User: A methionine sits on a helix at the heart of this site, on a DUF7793 domain-containing protein from Bacteroidota. The binder is a nanobody, numbered sequentially rather than by an antibody scheme.

Target: MRKIELRAFTTWVGDNEICYTVVKPNAVVELTDAMENTSAVKELSEGKVYPMLVNLKEIKSITKEARDHFAMQNRTPGVNAMALLIKSPSSTIIGNFFLGLHKSSVPAKLFTNEEKAITWLKQFHKK

Starting nanobody: EVQLVESGGGLVQPGGSLRLSCAASGSISSINVGAWYRQAPGKGRELVAGINSSGDEGYADSVKGRFTISRDNAKNTLYLQMNSLRPEDTAVYYCAFYPPRRSSRSSKRYWGQGTLVTVSS

The two are predicted to dock like this:
């Protein structure tokens, strides 16, 4: 399937109808990166709505403006659930990001295991 | 090649307003992501505001509520309306464009040359 390469992310819709966003190693995610990701997801979704797996294992940091942007994104068409795949649950960077997403109407959950994240996300597929 | 031309900078009193414009020319047919940055003397370049093709907007906390970013897709032009200006807003303001993707290697950000905004009585 076609993958979209951005400055801080690689994003695609898998054959399993899950939207993947993988943060590039050592990336500092800024507002403009978040906005590029939103545009890429909208393009890839083609008007449909997908659960999203966000792979944060290799992230360095994410700015407040970028976190705020993603919190607003969760209220728009294109994404109906988010699984955040992390390396360690004790990361302050991940905690701040996850707290922002908790204010969203879109379900969000942390995982350290990708298979479990995918299983959880499949509950949100359209009927 | 793509060229970005900023305009609208100048000298203004505290509490005043300015509107900056950034017109894109060349081979870019649309703005994917547009942003304004600023650089005060002796400081690093910092984000002011951004907007994407969906119309999502984002702002630095220091300008939230006073500045508004907008775009005119037909003209490939990015705007920054700056209200309630303060002396600390004095800086060179730069626009930045992220063009539509053509390949992963060509996802470069384009910068304008900058326009000076001075807020002083």
């Amino acid at each position: 399937m076609r993958k979209i390469e951005l400055r801080a992310f690689t994003t695609w819709v898998g054959d399993n109808e899950i939207c993947y966003t993988v943060v590039k190693p050592n990336a500092v995610v800024e507002l403009t990166d978040a906005m590029e990701n939103t545009s890429a997801v909208k393009e890839l979704s083609e008007g449909k709505v997908y659960p999203m797996l966000v792979n944060l294992k290799e992230i360095k940091s994410i700015t407040k403006e970028a976190r705020d942007h993603f919190a607003m994104q969760n209220r728009t068409p294109g994404v109906n659930a988010m699984a955040l795949l992390i390396k360690s649950p004790s990361s302050t960077i991940i905690g701040n990001f996850f707290l922002g997403l908790h204010k969203s109407s879109v379900p969000a959950k942390l995982f350290t295991n990708e298979e479990k994240a995918i299983t959880w996300l499949k509950q949100f597929h359209k009927k | 090649e793509v060229q970005l031309v900023e305009s609208g900078g100048g000298l203004v009193q505290p509490g005043g307003s300015l509107r900056l414009s950034c017109a894109a020319s060349g081979s870019i047919s649309s703005i994917n992501v547009g942003a304004w940055y600023r650089q005060a003397p002796g400081k690093g370049r910092e984000l002011v505001a951004g907007i994407n093709s969906s119309g999502d907007e984002g702002y630095a906390d220091s300008v939230k509520g006073r500045f508004t970013i907008s775009r005119d897709n037909a003209k490939n032009t990015l705007y920054l309306q700056m209200n309630s200006l303060r002396p600390e807003d004095t800086a060179v303001y730069y626009c930045a464009f992220y063009p539509p993707r053509r390949s992963s290697r060509s996802s470069k950000r384009y910068w304008g040359q900058g326009t000076l905004v001075t807020v002083s009585s």

What surrounds that methionine?

Reply: Target M35 shares its helix with L31, T32, E36, S39, K42 and E43. Nearby are a loop from R2 to R7 and another helix bearing K64, E65 and H69. All structures and binding effects here come from computation, not measurement. Each round mutates the nanobody's parent sequence, the best design so far.

User: Nanobody V33, in CDR1, rests against target T32, M35 and E36, and D56, in CDR2, against target H69. Good or bad for binding: V33→R with D56→V?

Reply: Very bad, by prediction. No reliable complex emerges. Arginine may be too long for valine's place against the helix, though either mutation could be responsible.

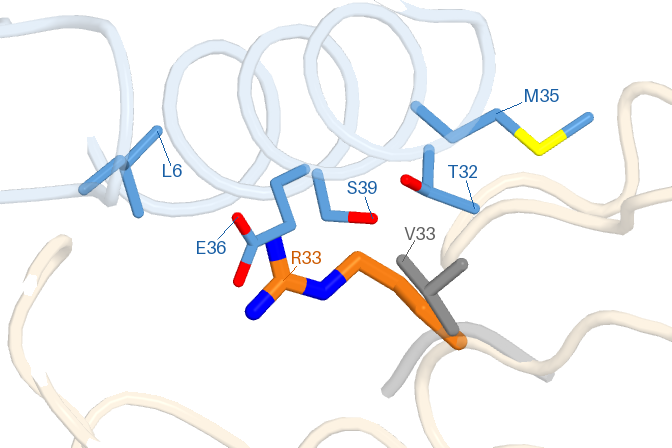
V33→R laid onto the parent's pose near target T32, M35 and E36, with the old side chain gray, the new one orange and target residues blue. Each close-up shows one of several predicted models, with close polar atoms joined by dashes; the text counts only contacts that most of the models share.

User: CDR1's N32 grazes target E36 and S39, while in CDR2, S53 grazes S39 and G58 grazes L31 and M35. Does a variant with N32→Y, S53→N and G58→S outperform the parent sequence?

Reply: No, it is predicted to underperform badly. Y32 reaches target I4, L6 and A40 and hydrogen-bonds to E43, N53 stays peripheral, and S58 presses on L31 and M35. Added contacts don't explain a loss, although position 58 may lack room for a side chain.

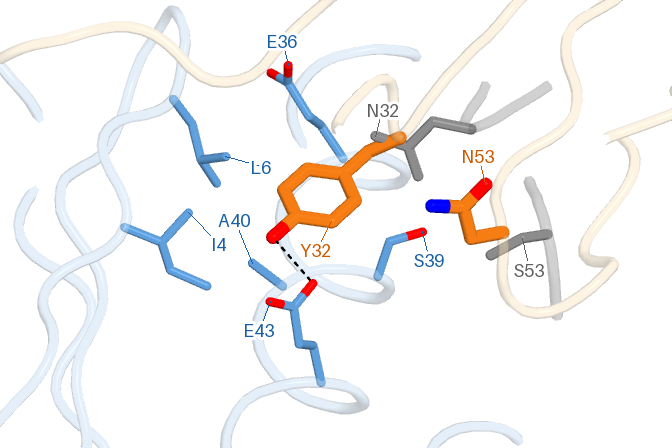
N32→Y and S53→N near target I4, L6, E36, S39 and E43.

User: CDR2's G50 brushes target L31 and M35, and Y59 brushes L31 and E65. If G50→S and Y59→F were the only differences, would binding remain the same?

Reply: No, predicted binding would decrease. S50 sits against target L31 and M35, F59 stays marginal, and CDR3 shifts to form backbone hydrogen bonds with target E5. Possibly serine crowds a spot that glycine leaves open.

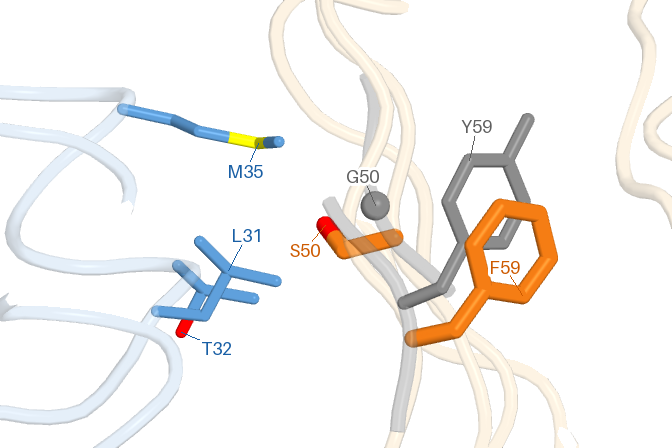
G50→S and Y59→F with target L31, T32 and M35.

User: What's the likely effect of S53→Q with G58→V, whose original residues only skim the target helix?

Reply: Likely a large loss in binding, with no dependable placement of the nanobody. A branched valine could obstruct the approach to target L31 and M35, but position 53 also changes.

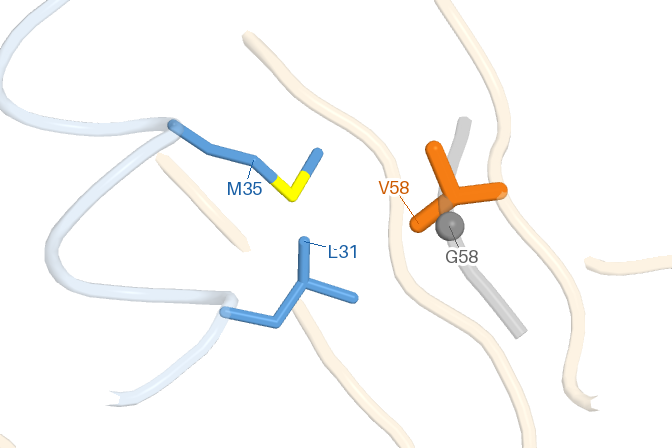
G58→V beside target L31 and M35.

User: CDR2's N52 lies against target M35, and CDR3's S104 just reaches target E5. Good or bad: N52→P with S104→E?

Reply: Bad, as modelled. P52 keeps M35, and E104 meets target K3 and bonds to E5's backbone. However, nanobody L47 loses target E65 and D56 loses H69, so proline may be reshaping CDR2.

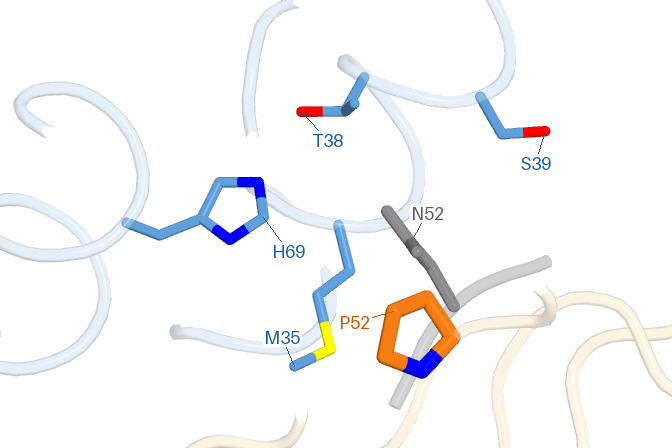
N52→P near target M35, T38, S39 and H69.

User: V33 leans on the target helix, and G50 and G58 lightly touch its L31 and M35. Does combining V33→L, G50→Y and G58→K outperform the parent sequence?

Reply: No, it is expected to fall far short, and no credible pose appears. All three add bulk around target M35, which suggests overcrowding.

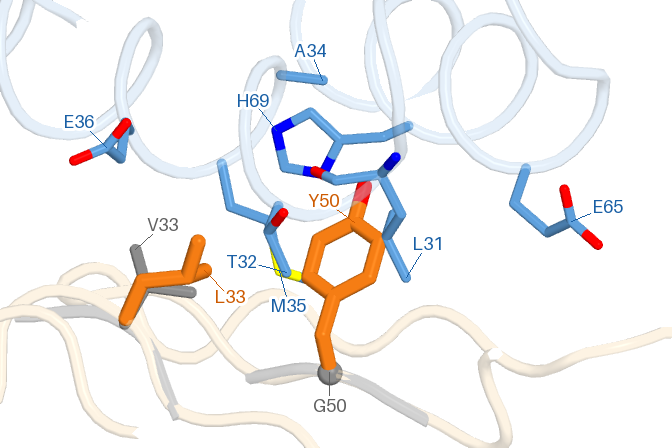
V33→L and G50→Y laid onto the parent's pose near target L31, T32, M35 and E36.

User: With D56 against target H69 and G58 close to L31 and M35, would binding remain the same after D56→P and G58→A?

Reply: No, computed binding would drop sharply, leaving the pose unresolved. Every variant replacing G58 has fared badly, so even a methyl group may be too much. Proline could also distort the loop.

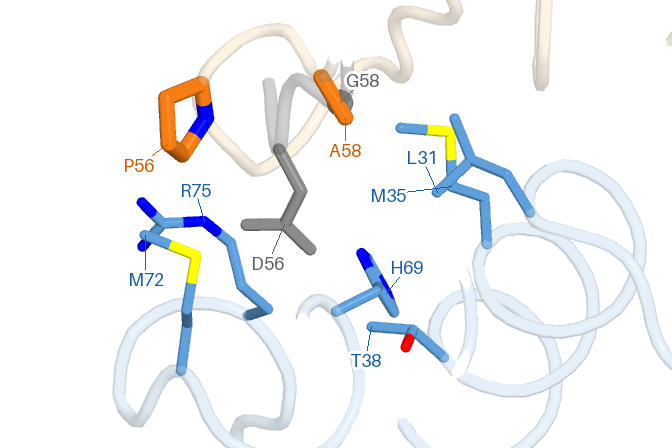
D56→P and G58→A near target L31, M35 and H69.

User: CDR2's S54 is just within reach of target K42, and CDR3's S106 has no lasting contact. What's the likely effect of S54→D with S106→K?

Reply: Likely a gain in binding. D54 forms a salt bridge with K42, K106 lies against target E5, and nanobody R105 bonds to E5's backbone. Matching charges plausibly outweigh the lost hydrogen bond from nanobody Y98 to target T32. Both mutations enter the parent sequence.

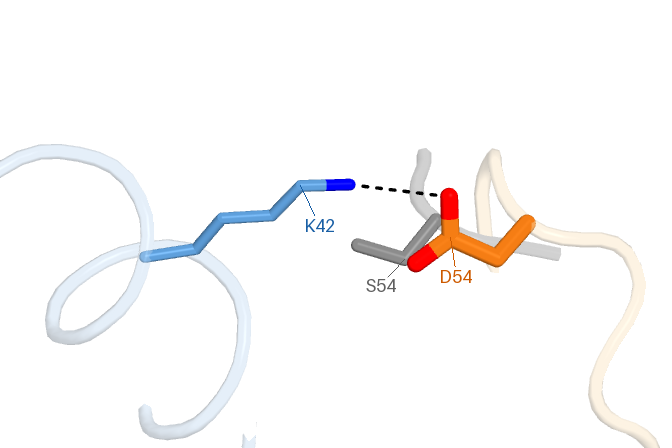
S54→D beside target K42.

User: N32 now hydrogen-bonds to target E36 and S39, while CDR2's E57 grazes M35. Good or bad: N32→W with E57→Y?

Reply: Neither, by prediction, so the parent sequence stays. W32 covers target I4, S39, A40 and E43, and Y57 remains marginal. The added surface may merely offset lost polar bonds, including nanobody R101's salt bridge to target E43. An aromatic ring at 32 does seem tolerable.

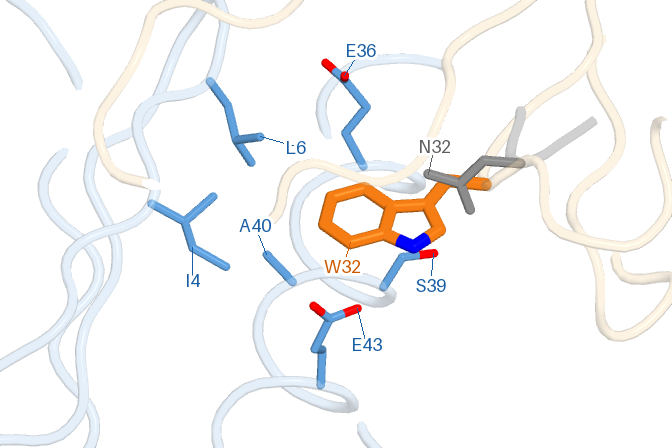
N32→W among target I4, S39, A40 and E43.

User: E57 skims target M35, and CDR3's P99 and R102 have no regular partners. Does a variant with E57→A, P99→Q and R102→L outperform the parent sequence?

Reply: No, it underperforms in the predictions. L102 settles against target R2, I4, E43 and L44, while A57 and Q99 add nothing. Nanobody N32 loses its hydrogen bonds and N52 loses target M35, perhaps because the loops rearrange.

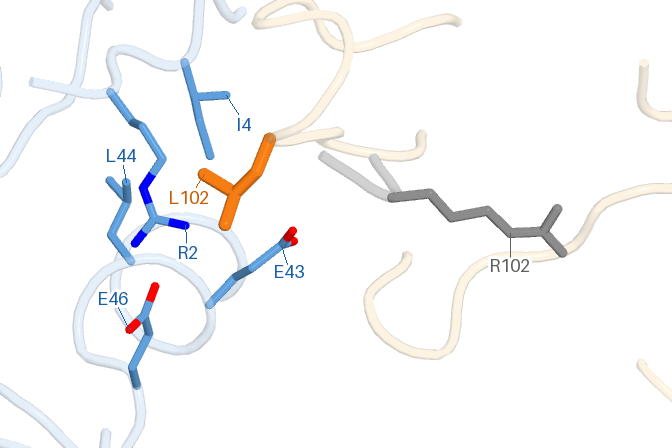
R102→L, with the old binder laid onto the new pose, near target R2, I4, E43 and L44.

User: In CDR3, Y98 rests on target E36 and P100 makes no stable contact. If Y98→I and P100→L were the only differences, would binding remain the same?

Reply: No, modelled binding would increase. I98 keeps E36, L100 brushes target S39, and nanobody R109 gains a hydrogen bond to target T32 and a salt bridge to D33. A smaller side chain at 98 or a freer backbone at 100 may let R109 settle in. Both carry forward.

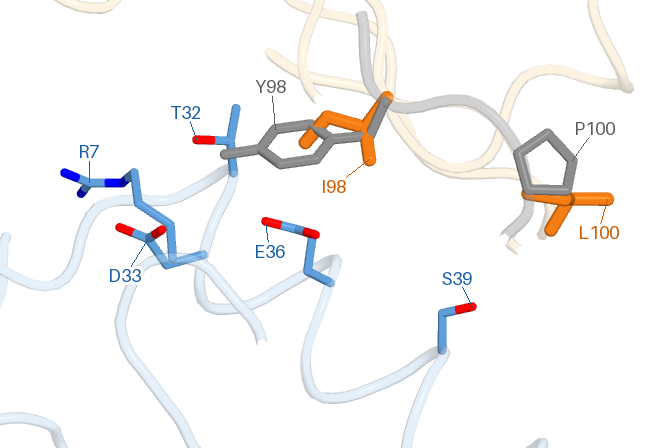
Y98→I and P100→L near target T32, D33, E36 and S39.

User: N52 contacts target M35, and I98 contacts E36. What's the likely effect of N52→Y with I98→L?

Reply: Likely a severe loss in binding, with no trustworthy complex. Tyrosine may be too large beside M35, though leucine's different branching could matter too.

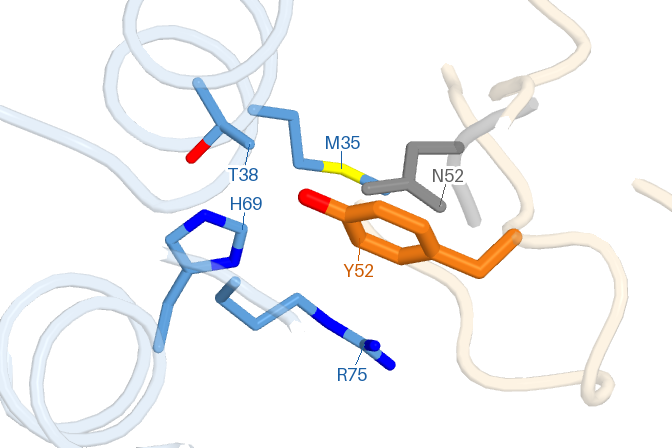
N52→Y near target M35, T38 and H69.

User: CDR3's R105 and S107 both form backbone hydrogen bonds with target E5, and S107 also touches L6 and hydrogen-bonds to E36. Good or bad: R105→G with S107→L?

Reply: Predicted to be bad. G105 disengages and L107 keeps only L6. Leucine lacks serine's hydroxyl for E36, and flexible glycine may loosen the strand-like pairing with E5.

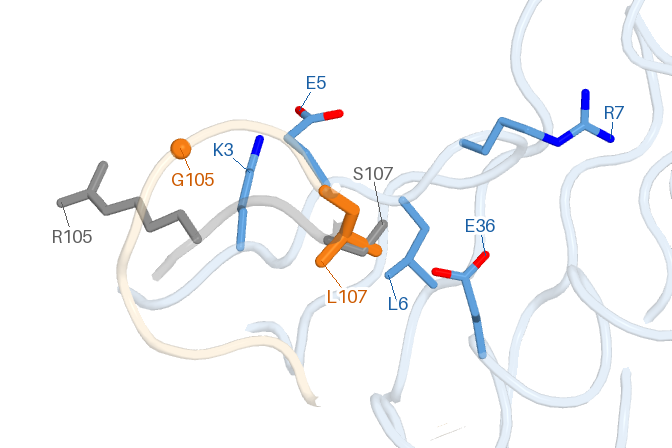
S107→L and R105→G near target E5, L6 and E36.

User: CDR3's R101 touches target I4 and pairs with E43, but sits near positively charged R2. R109, near target R7, bonds to T32, D33 and E36. Does R101→N with R109→E outperform the parent sequence?

Reply: No, it is computed to underperform. N101 has no lasting contact, and E109 only grazes R7. Both arginines' salt bridges vanish, and glutamate probably suits acidic D33 and E36 poorly.

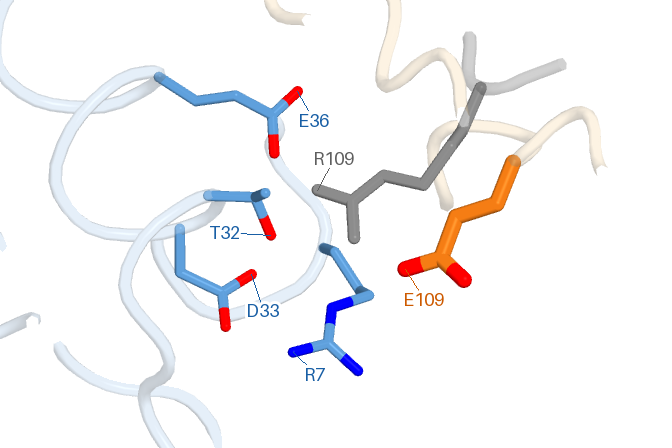
R109→E near target R7, T32, D33 and E36.

User: R101 still meets target I4 and E43, CDR3's S103 has no partner, and R105 holds E5's backbone. Would binding remain the same with R101→N, S103→E and R105→L?

Reply: No, predicted binding would increase, and all three join the parent sequence. L105 keeps the backbone bond and lies along target R2, K3 and I4, while nanobody L100 reaches I4. N101 and E103 make no lasting contact. Nonpolar packing and less positive charge near R2 and K3 may both help. Since R101→N is tolerated here, R109→E probably caused the previous loss.

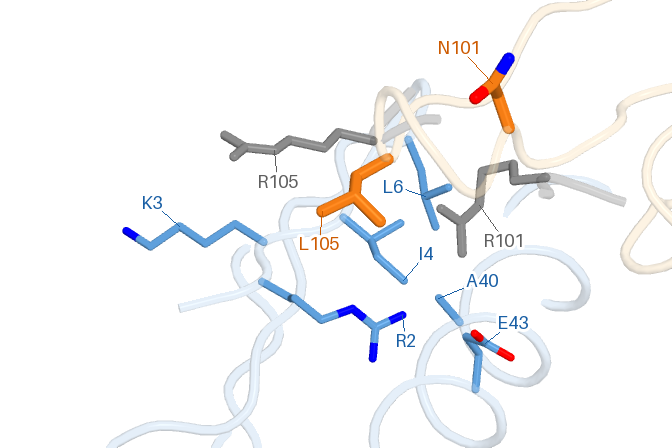
R105→L and R101→N near target R2, K3, I4 and E43.

User: N52 sits against target M35, and R109 engages R7, T32, D33 and E36. What's the likely effect of N52→L with R109→K?

Reply: Likely a loss in binding. L52 touches M35 and T38, but K109 only skims T32. Lysine keeps the charge, yet apparently cannot span several partners as arginine's broad guanidinium group does.

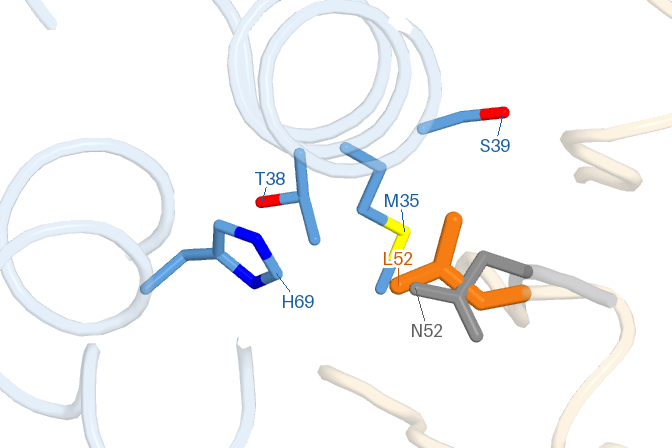
N52→L near target M35, T38 and H69.

User: D56 now only brushes target M35 and H69, while S107 bonds to E5 and E36. Good or bad: D56→T with S107→K?

Reply: Bad, according to the predictions. T56 stays peripheral, K107 loses both bonds, and nanobody D54's bridge to target K42 disappears. Like leucine earlier, lysine may be too large for serine's spot.

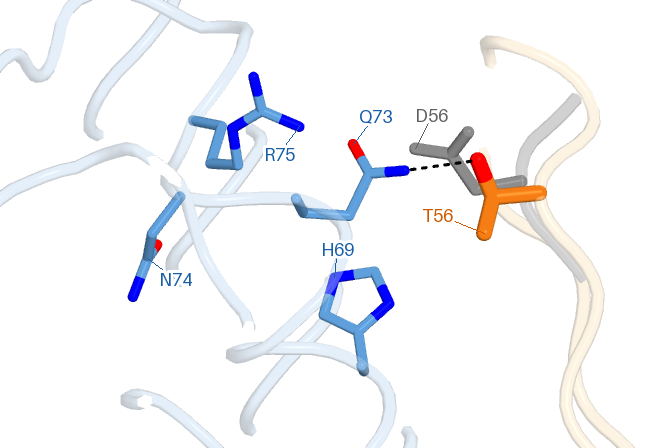
D56→T near target H69, Q73 and R75.

User: E57 grazes target M35, and Y59 grazes L31 and E65. Does E57→P with Y59→L outperform the parent sequence?

Reply: No, they are expected to perform alike, so neither mutation is kept. Both new residues make the same faint contacts, although nanobody N52 loses M35. These positions seem to contribute little.

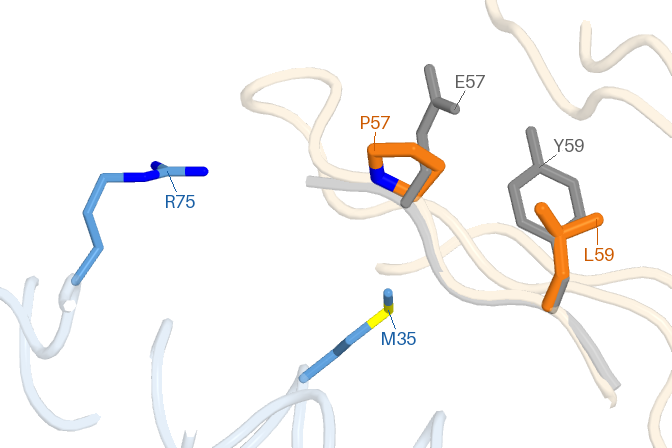
Y59→L and E57→P near target M35 and R75.

User: Which design is best overall, and what does this target want?

Reply: The best carries S54→D, Y98→I, P100→L, R101→N, S103→E, R105→L and S106→K. It is predicted to bind far better than the start, with a confidently modelled interface.

Final nanobody: EVQLVESGGGLVQPGGSLRLSCAASGSISSINVGAWYRQAPGKGRELVAGINSDGDEGYADSVKGRFTISRDNAKNTLYLQMNSLRPEDTAVYYCAFIPLNRESLKSKRYWGQGTLVTVSS

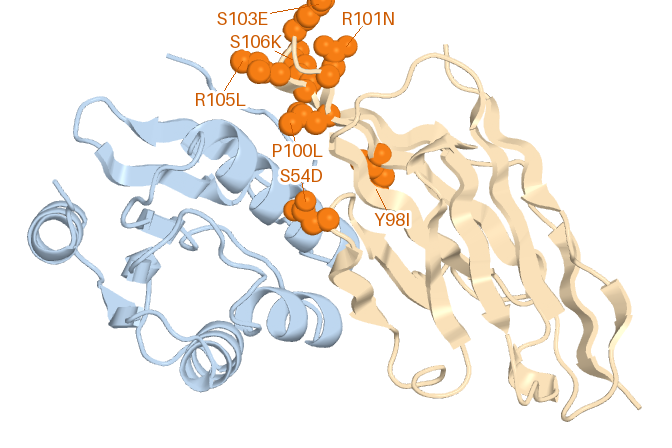
The whole final complex, with the target pale blue, the nanobody pale orange and side chains that differ from the start as orange spheres.

Reply: Mutations always came in groups, so individual roles are inferred. Around target L31, T32 and M35, the predictions favor a close fit: nanobody V33, N52 and glycines at 50 and 58, supported by framework Y37 and L47. They favor complementary charges, with nanobody D54 facing target K42, D61 facing K64, R102 facing E43, and R109 spanning D33 and E36.

In CDR3, they favor aliphatic side chains, with I98 on target T32 and E36, and L100 and L105 around target I4. The backbones of nanobody 105 and 107 pair with target E5, and a small serine at 107 bonds to E36. Positions 57 and 59 look permissive. The predictions argue against crowding target M35, enlarging nanobody S107, or replacing R109, even with lysine.